# Mutating a nanobody against a cyanobacterial HNH domain protein

The target, an HNH domain-containing protein from Cyanophyceae: MATACFGECPLCGRSLKLTFHHLIPKKLHRRTRFKKAYSKAELNQGVWICRLCHDGIHDHYDEMALAKHFPTLESIKTDPKIQRHAEWVAKQKVRC

The starting binder, a nanobody of 114 residues: QVQLVESGGGLVQVGGSLRLSCVVSGSIFGPIRLGWYRQAPGKRREMVADIVGRGFPDYAGSVKGRFTISRDNAKKTSYLQMNNVKPEDTGVYYCRLDNYGSYWGQGTQVTVSS

The site comprised helical target residues, including Arg33, Phe34, Ala37, Glu42, Lys68, Leu73 and Glu74, the strand residues Gly46 and Val47, and loop residues such as Leu23, Tyr38, Gln45 and Pro71. The nanobody met it with its three complementarity-determining loops, CDR1, CDR2 and CDR3. Numbering is sequential along each chain and follows no antibody scheme.

Every binding outcome here, like every structure, came from computation rather than measurement. All mutations were made in the binder, each time in the best design so far, called the working design.

## CDR2 and the adjoining CDR1 positions

The first design carried Gly53Lys/Asp58Asn in CDR2. Gly53 had only grazed target Ala37 and Tyr38, and Asp58 had made no consistent contact. The predicted binding call was a large loss. The variant could not be placed reliably on the target, so no contacts were available to explain the result.

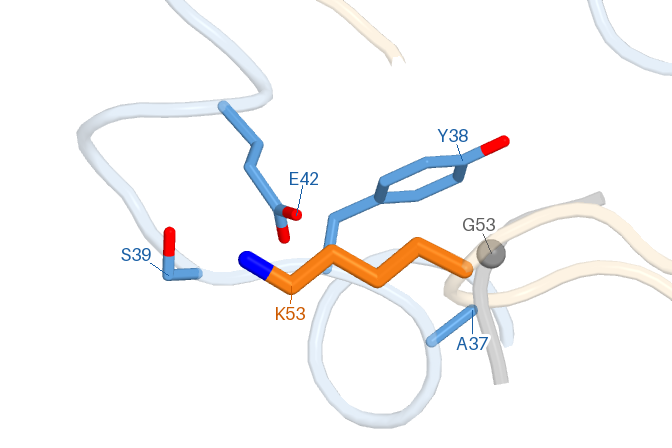
Gly53Lys laid onto the earlier pose, with the old side chain gray, the new one orange, and target Ala37, Tyr38, Ser39 and Glu42 blue. In every panel, a dashed line is a polar contact in that particular model; the description keeps to bonds found in a majority of the models.

Arg33Ile replaced a CDR1 arginine that had hydrogen-bonded to the backbone of target His69. This variant's predicted binding was far weaker than that of the working design. No dependable pose emerged, possibly because the hydrogen bond had helped to position the starting binder.

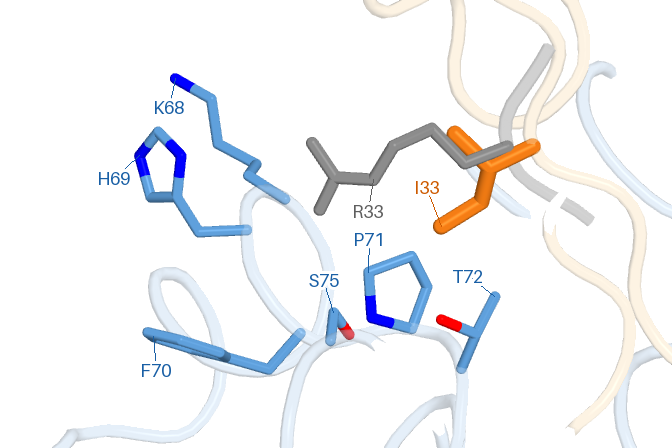
Arg33Ile laid onto the earlier pose, near target His69, Pro71 and Thr72.

Arg33Ile/Gly55Leu/Asp58Asn combined two of those mutations with a change at Gly55, which had brushed target Arg33 and Ala37. With these in place, the target was predicted to be engaged better, and this became the working design. Ile33 rested on target Pro71 and Thr72, Leu55 covered target Arg33, Phe34 and Ala37, and Asn58 just reached target His69. Binder Arg54 and Phe56 gave up some contacts around target Ala37. The leucine's added nonpolar surface plausibly helped, although it was not tested alone. A mutation that had failed singly was thus carried forward in combination.

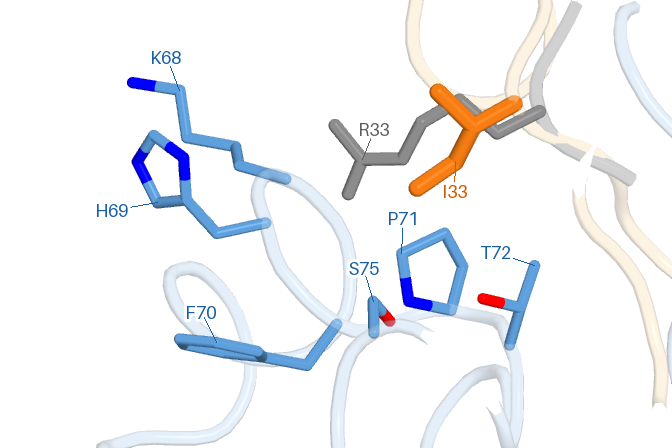
Arg33Ile beside target His69, Pro71 and Thr72.

Ile32Thr/Pro57Thr altered two peripheral residues: Ile32 had lightly touched target Thr72, and Pro57 had no regular partner. Introduced into the binder, the pair improved the predicted affinity, and both were kept. Neither threonine made a new contact, so the contacts did not explain the gain.

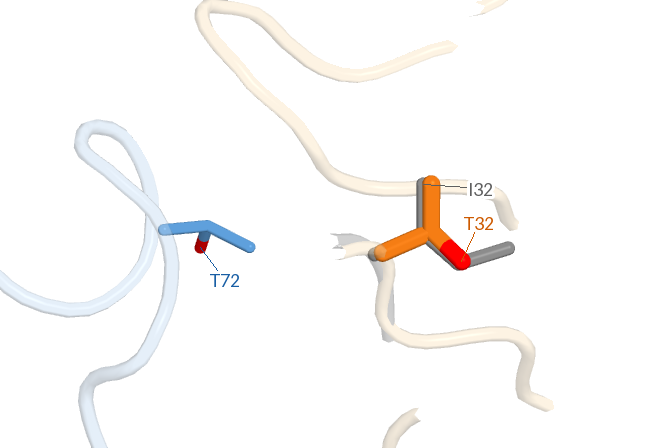
Ile32Thr next to target Thr72.

## The nonpolar contacts of the three loops

Thr32Phe/Phe56Leu changed Thr32, still at the edge of target Thr72, and Phe56, which had lain against target Arg33, Phe34, Ala67 and Lys68. The computed call was a large loss of binding, and the variant had no well-defined pose. Added bulk at 32 or removal of the ring at 56 could have been responsible.

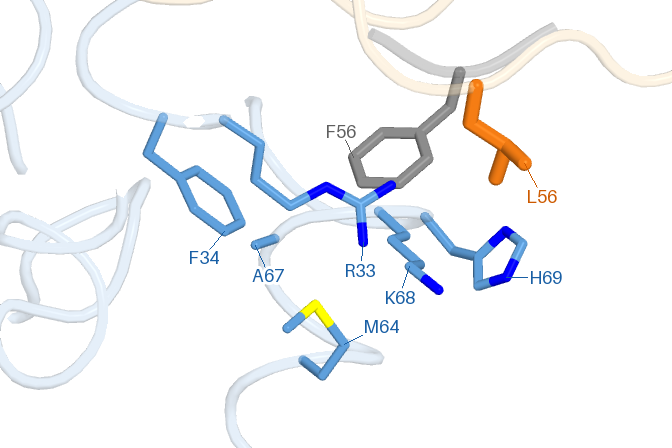
Phe56Leu among target Arg33, Phe34, Ala67 and Lys68.

Pro31Trp/Tyr100Asn involved CDR1 and CDR3. Pro31 had nestled among target Leu23, Ile24, Tyr38 and Gln45. Tyr100 had contacted target Leu23, Val47 and Leu73 while hydrogen-bonding to Gln45 and the Gly46 backbone. Modelled binding was far weaker than that of the working design, with no reliable placement. Tryptophan may have been too large for the proline's niche, and asparagine too short and polar to stand in for tyrosine.

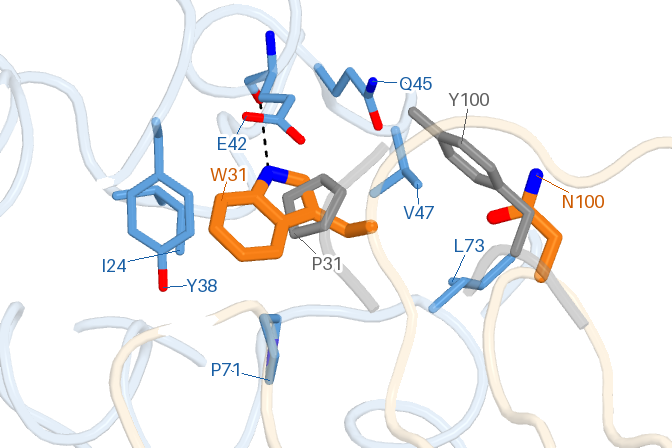
Pro31Trp/Tyr100Asn with target Ile24, Tyr38, Gln45, Val47 and Leu73.

Leu55Ile/Tyr100Met replaced the same tyrosine, along with the leucine lying on target Arg33, Phe34 and Ala37. With this pair, the target was predicted to be engaged about as well as by the working design, which was retained. Ile55 kept the leucine's partners and added target Tyr38, and binder Pro31 reached target Pro71. Met100 held target Val47 and Leu73 without the tyrosine's hydrogen bonds. Those bonds therefore seemed dispensable here, although the added contacts may have offset their loss.

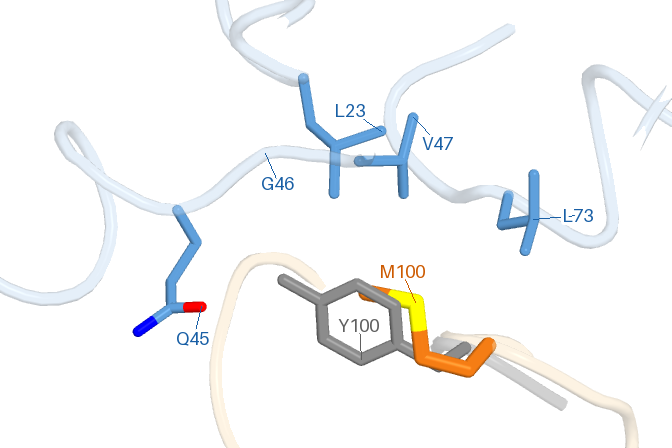
Tyr100Met near target Leu23, Gln45, Val47 and Leu73.

Pro31Thr/Tyr100Leu returned to the proline and tyrosine that both touched target Leu23 and Gln45. These mutations severely compromised the predicted affinity. Thr31 met target Ile24 and Pro71 and hydrogen-bonded to Gln45, but left Leu23 and Tyr38, while Leu100 retained only target Leu73. Binder Arg54 gained contacts, but the salt bridge from binder Arg96 to target Glu74 disappeared. Poorer nonpolar packing and a loosened CDR3 probably outweighed the new hydrogen bonds.

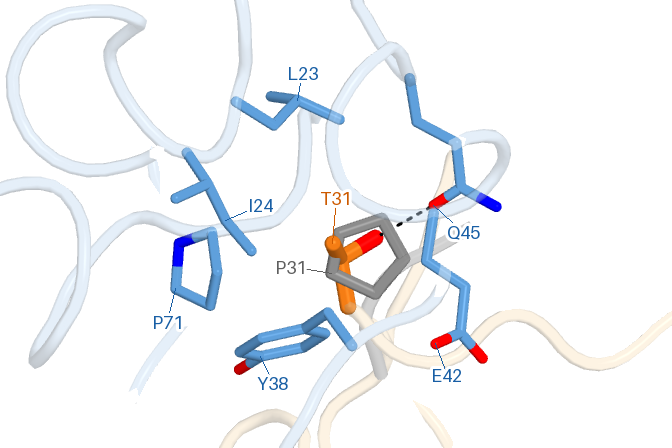
Pro31Thr among target Leu23, Ile24, Tyr38, Gln45 and Pro71.

Leu55Gln/Gly101Asn changed the leucine on target Arg33, Phe34 and Ala37, and a glycine that had skimmed target Glu74. The predicted call was a large loss of binding. Gln55 kept only a glancing contact with target Arg33, and Asn101 added nothing. The patch opposite position 55 appeared to prefer hydrocarbon to an amide, though losing the flexible glycine may also have mattered.

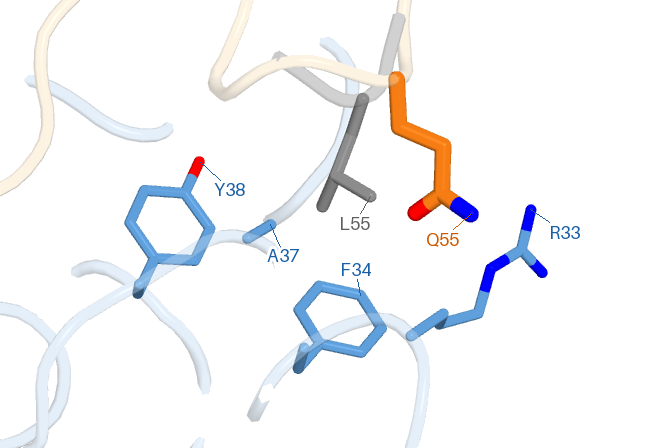
Leu55Gln opposite target Arg33, Phe34, Ala37 and Tyr38.

Leu55Val/Phe56Met/Tyr100Phe altered both CDR2 residues on target Phe34 and removed the hydroxyl from the tyrosine bonded to target Gln45 and Gly46. This variant's computed binding was weaker than that of the working design. Val55 lost target Ala37, although its backbone hydrogen-bonded to target Arg33, and Met56 lay on target Lys68 and His69, away from Phe34. Phe100 kept the nonpolar contacts but not the hydrogen bonds. Any of these losses could have contributed.

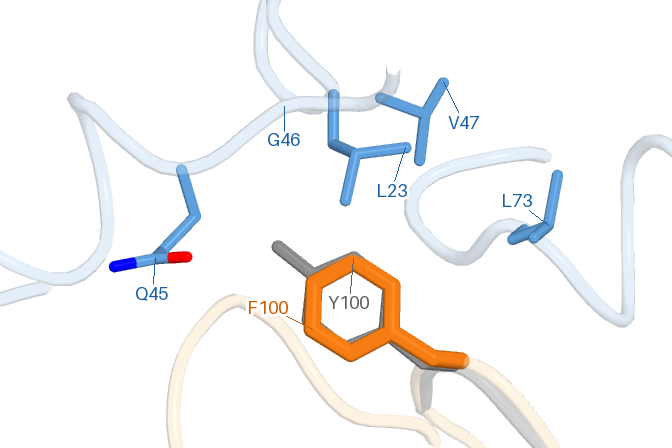
Tyr100Phe beside target Leu23, Gln45, Gly46, Val47 and Leu73.

## The surface from target Phe34 to Val47

Gly53Lys was next made alone, at a glycine that had only brushed target Tyr38. With it in place, the target was predicted to be engaged far better, and the variant became the working design. Lys53 lay along target Ala37 and Tyr38 and formed a salt bridge with Glu42. Binder Pro31 gained target Pro71, while binder Phe56 lost target Arg33 and binder Asn99 lost its backbone bond to target Glu74.

Lysine probably suited this spot because its hydrocarbon stem could cover nonpolar surface while its charged tip reached the carboxylate. The first design had also contained Lys53 and Asn58, so the opposite outcome pointed to the intervening changes at 32, 33, 55 and 57.

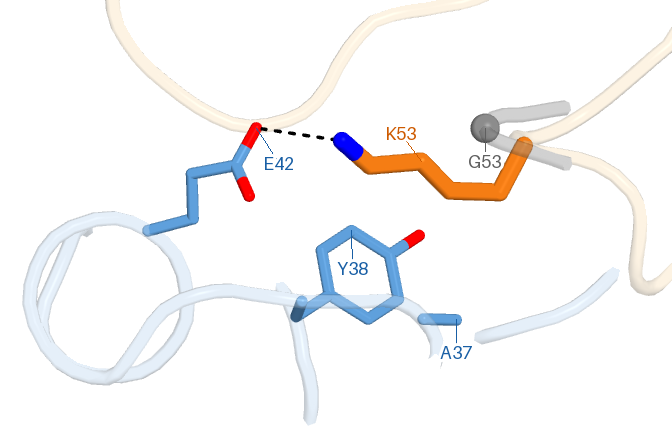
Gly53Lys with target Ala37, Tyr38 and Glu42.

Phe56Glu/Tyr100Lys put charges in place of two rings. Phe56 had contacted target Phe34, Met64, Ala67 and Lys68, and Tyr100 had rested on target Leu23 and Val47 with its hydrogen bonds intact. The pair greatly reduced the predicted affinity. Glu56 formed a salt bridge with target Lys68 and touched His69 but left the nonpolar residues, and Lys100 scarcely met target Leu73. Binder Phe29 picked up target Ala41 and Gln45, yet the new interactions apparently could not repay the lost packing.

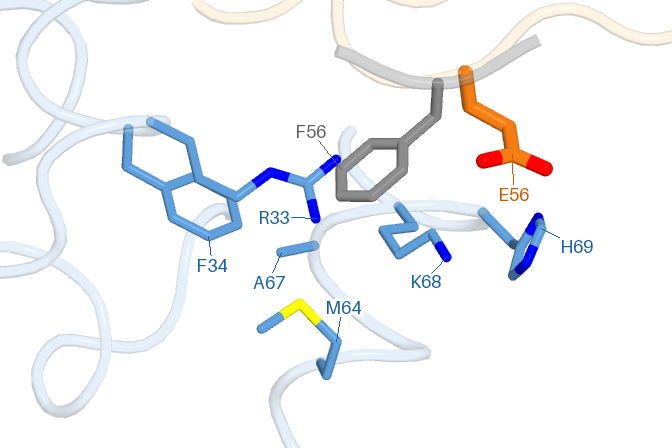
Phe56Glu near target Phe34, Met64, Ala67, Lys68 and His69.

Phe56Tyr added a hydroxyl to the ring lying on target Phe34, Met64, Ala67 and Lys68. The predicted binding call was essentially no change, and Phe56 stayed. Tyr56 kept target Phe34 and Lys68 but not Met64 or Ala67, while binder Tyr100 regained target Leu73. An aromatic ring spanning Phe34 and Lys68 seemed to be sufficient.

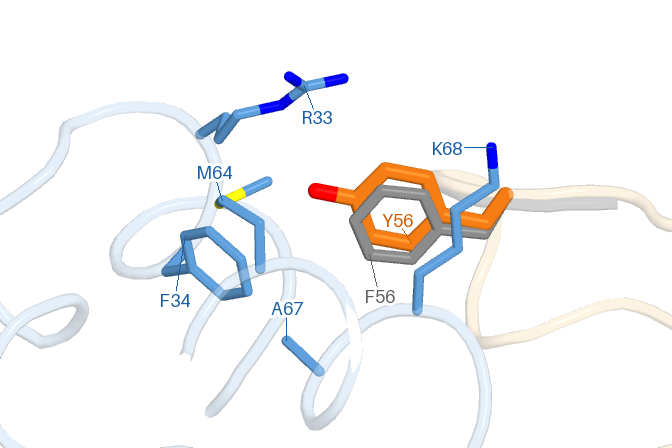
Phe56Tyr among target Phe34, Met64, Ala67 and Lys68.

Gly30Leu/Pro31Asn/Leu55Thr changed a glycine bordering target Glu42 and Gln45, the proline set among target Leu23, Ile24, Tyr38, Gln45 and Pro71, and the leucine over target Arg33, Phe34 and Ala37. Modelled binding was far weaker than that of the working design, and no trustworthy pose was found. Polar replacements at two largely nonpolar contacts were a plausible cause, but their effect could not be separated from the added bulk at 30.

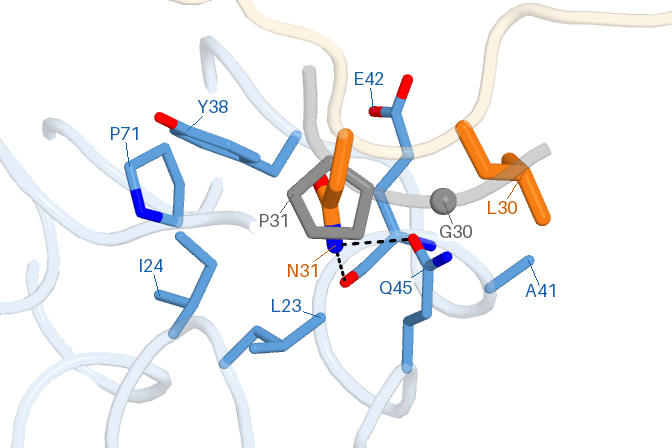
Gly30Leu/Pro31Asn with target Leu23, Ile24, Tyr38, Glu42, Gln45 and Pro71.

Tyr100Ile changed only the tyrosine that lay on target Leu23 and Val47 and bonded to Gln45 and Gly46. Introduced into the binder, it lowered the predicted affinity. Ile100 merely grazed target Leu73 and Glu74, although binder Phe29 gained contacts and binder Asn99 recovered its backbone bond to target Glu74. Hydrophobicity alone seemed insufficient: the short, branched isoleucine probably lacked the reach toward Val47 that tyrosine and methionine had.

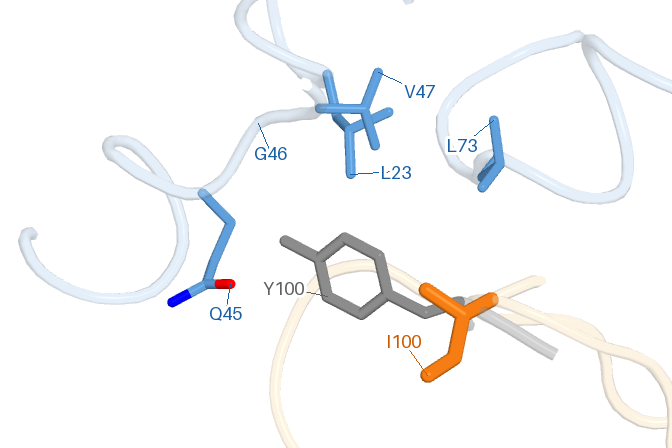
Tyr100Ile near target Leu23, Gln45, Gly46, Val47 and Leu73.

## The loop around target Pro71

Ile33Val shortened the side chain resting on target Pro71 and Thr72 by one carbon. With valine in place, the target was predicted to be engaged far worse than by the working design. Val33 kept the same partners, while binder Pro31 lost target Pro71 and binder Phe56 regained target Arg33. Packing around Pro71 may have loosened, but the contacts did not account for so large a loss.

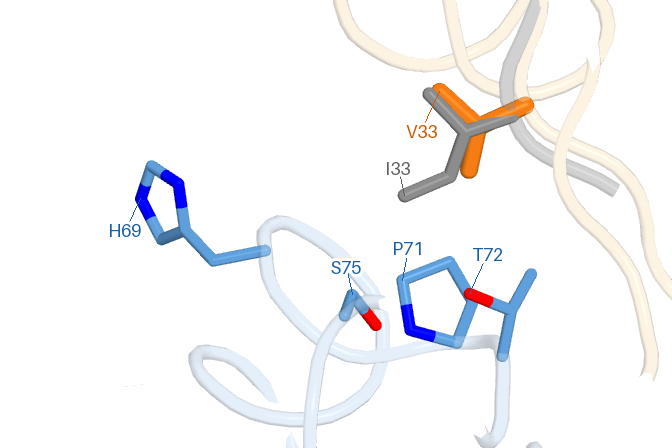
Ile33Val beside target His69, Pro71, Thr72 and Ser75.

Val52Phe enlarged another residue that had leaned on target Pro71. The mutation sharply reduced the computed affinity and left the binder without a reliable pose. The ring probably could not fit the space occupied by valine.

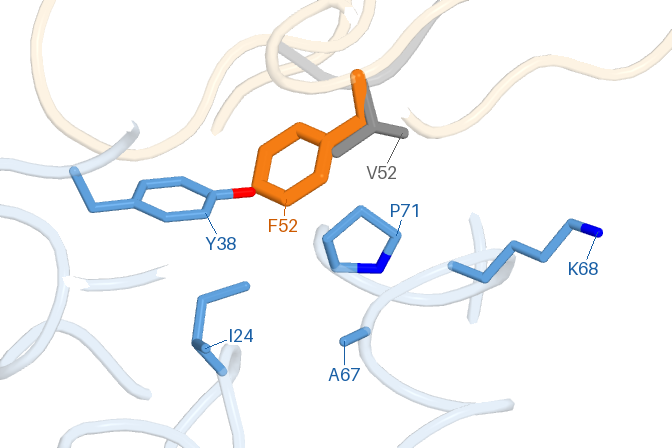
Val52Phe laid onto the earlier pose, near target Ile24, Tyr38, Ala67, Lys68 and Pro71.

## The whole interface

The best design overall was the one obtained by adding Gly53Lys alone to the working design. It carried Ile32Thr/Arg33Ile/Gly53Lys/Gly55Leu/Pro57Thr/Asp58Asn, was predicted to bind far better than the starting nanobody, and had a confidently modelled interface.

Its sequence: QVQLVESGGGLVQVGGSLRLSCVVSGSIFGPTILGWYRQAPGKRREMVADIVKRLFTNYAGSVKGRFTISRDNAKKTSYLQMNNVKPEDTGVYYCRLDNYGSYWGQGTQVTVSS

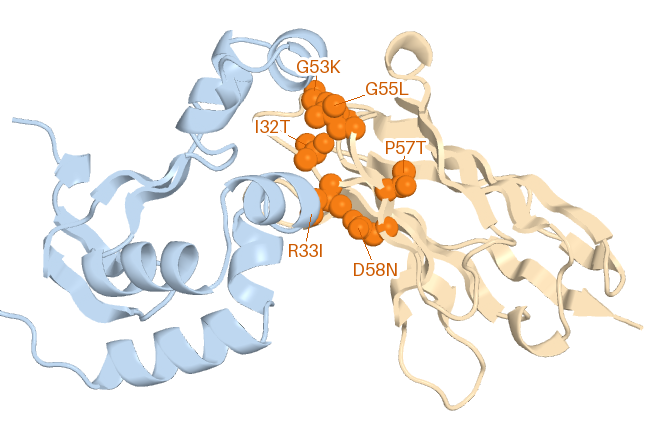
The final complex, with the target pale blue, the binder pale orange, and side chains that differ from the start as orange spheres.

The predictions favored a closely fitted nonpolar core, with binder Pro31, Ile33 and Val52 gathered around target Pro71. In CDR2, they favored a lysine at 53 reaching target Glu42, leucine or perhaps isoleucine at 55 over target Phe34 and Ala37, and phenylalanine or tyrosine at 56 against target Phe34 and Lys68. At 100 they favored a long, uncharged side chain reaching target Val47, with tyrosine retained and methionine tolerated alongside Leu55Ile. Binder Arg96, Asp98 and Asn99 held the target stretch from Thr72 to Glu74, but were never varied.

The predictions argued against shortening Ile33, placing a ring at 52, or using a short, branched residue at 100. Less directly, because the mutations came in groups, they disfavored replacing Pro31 or putting small polar, amide or charged side chains at 55, 56 or 100. A new salt bridge was favored where it came with added packing, but not where it took the place of packing.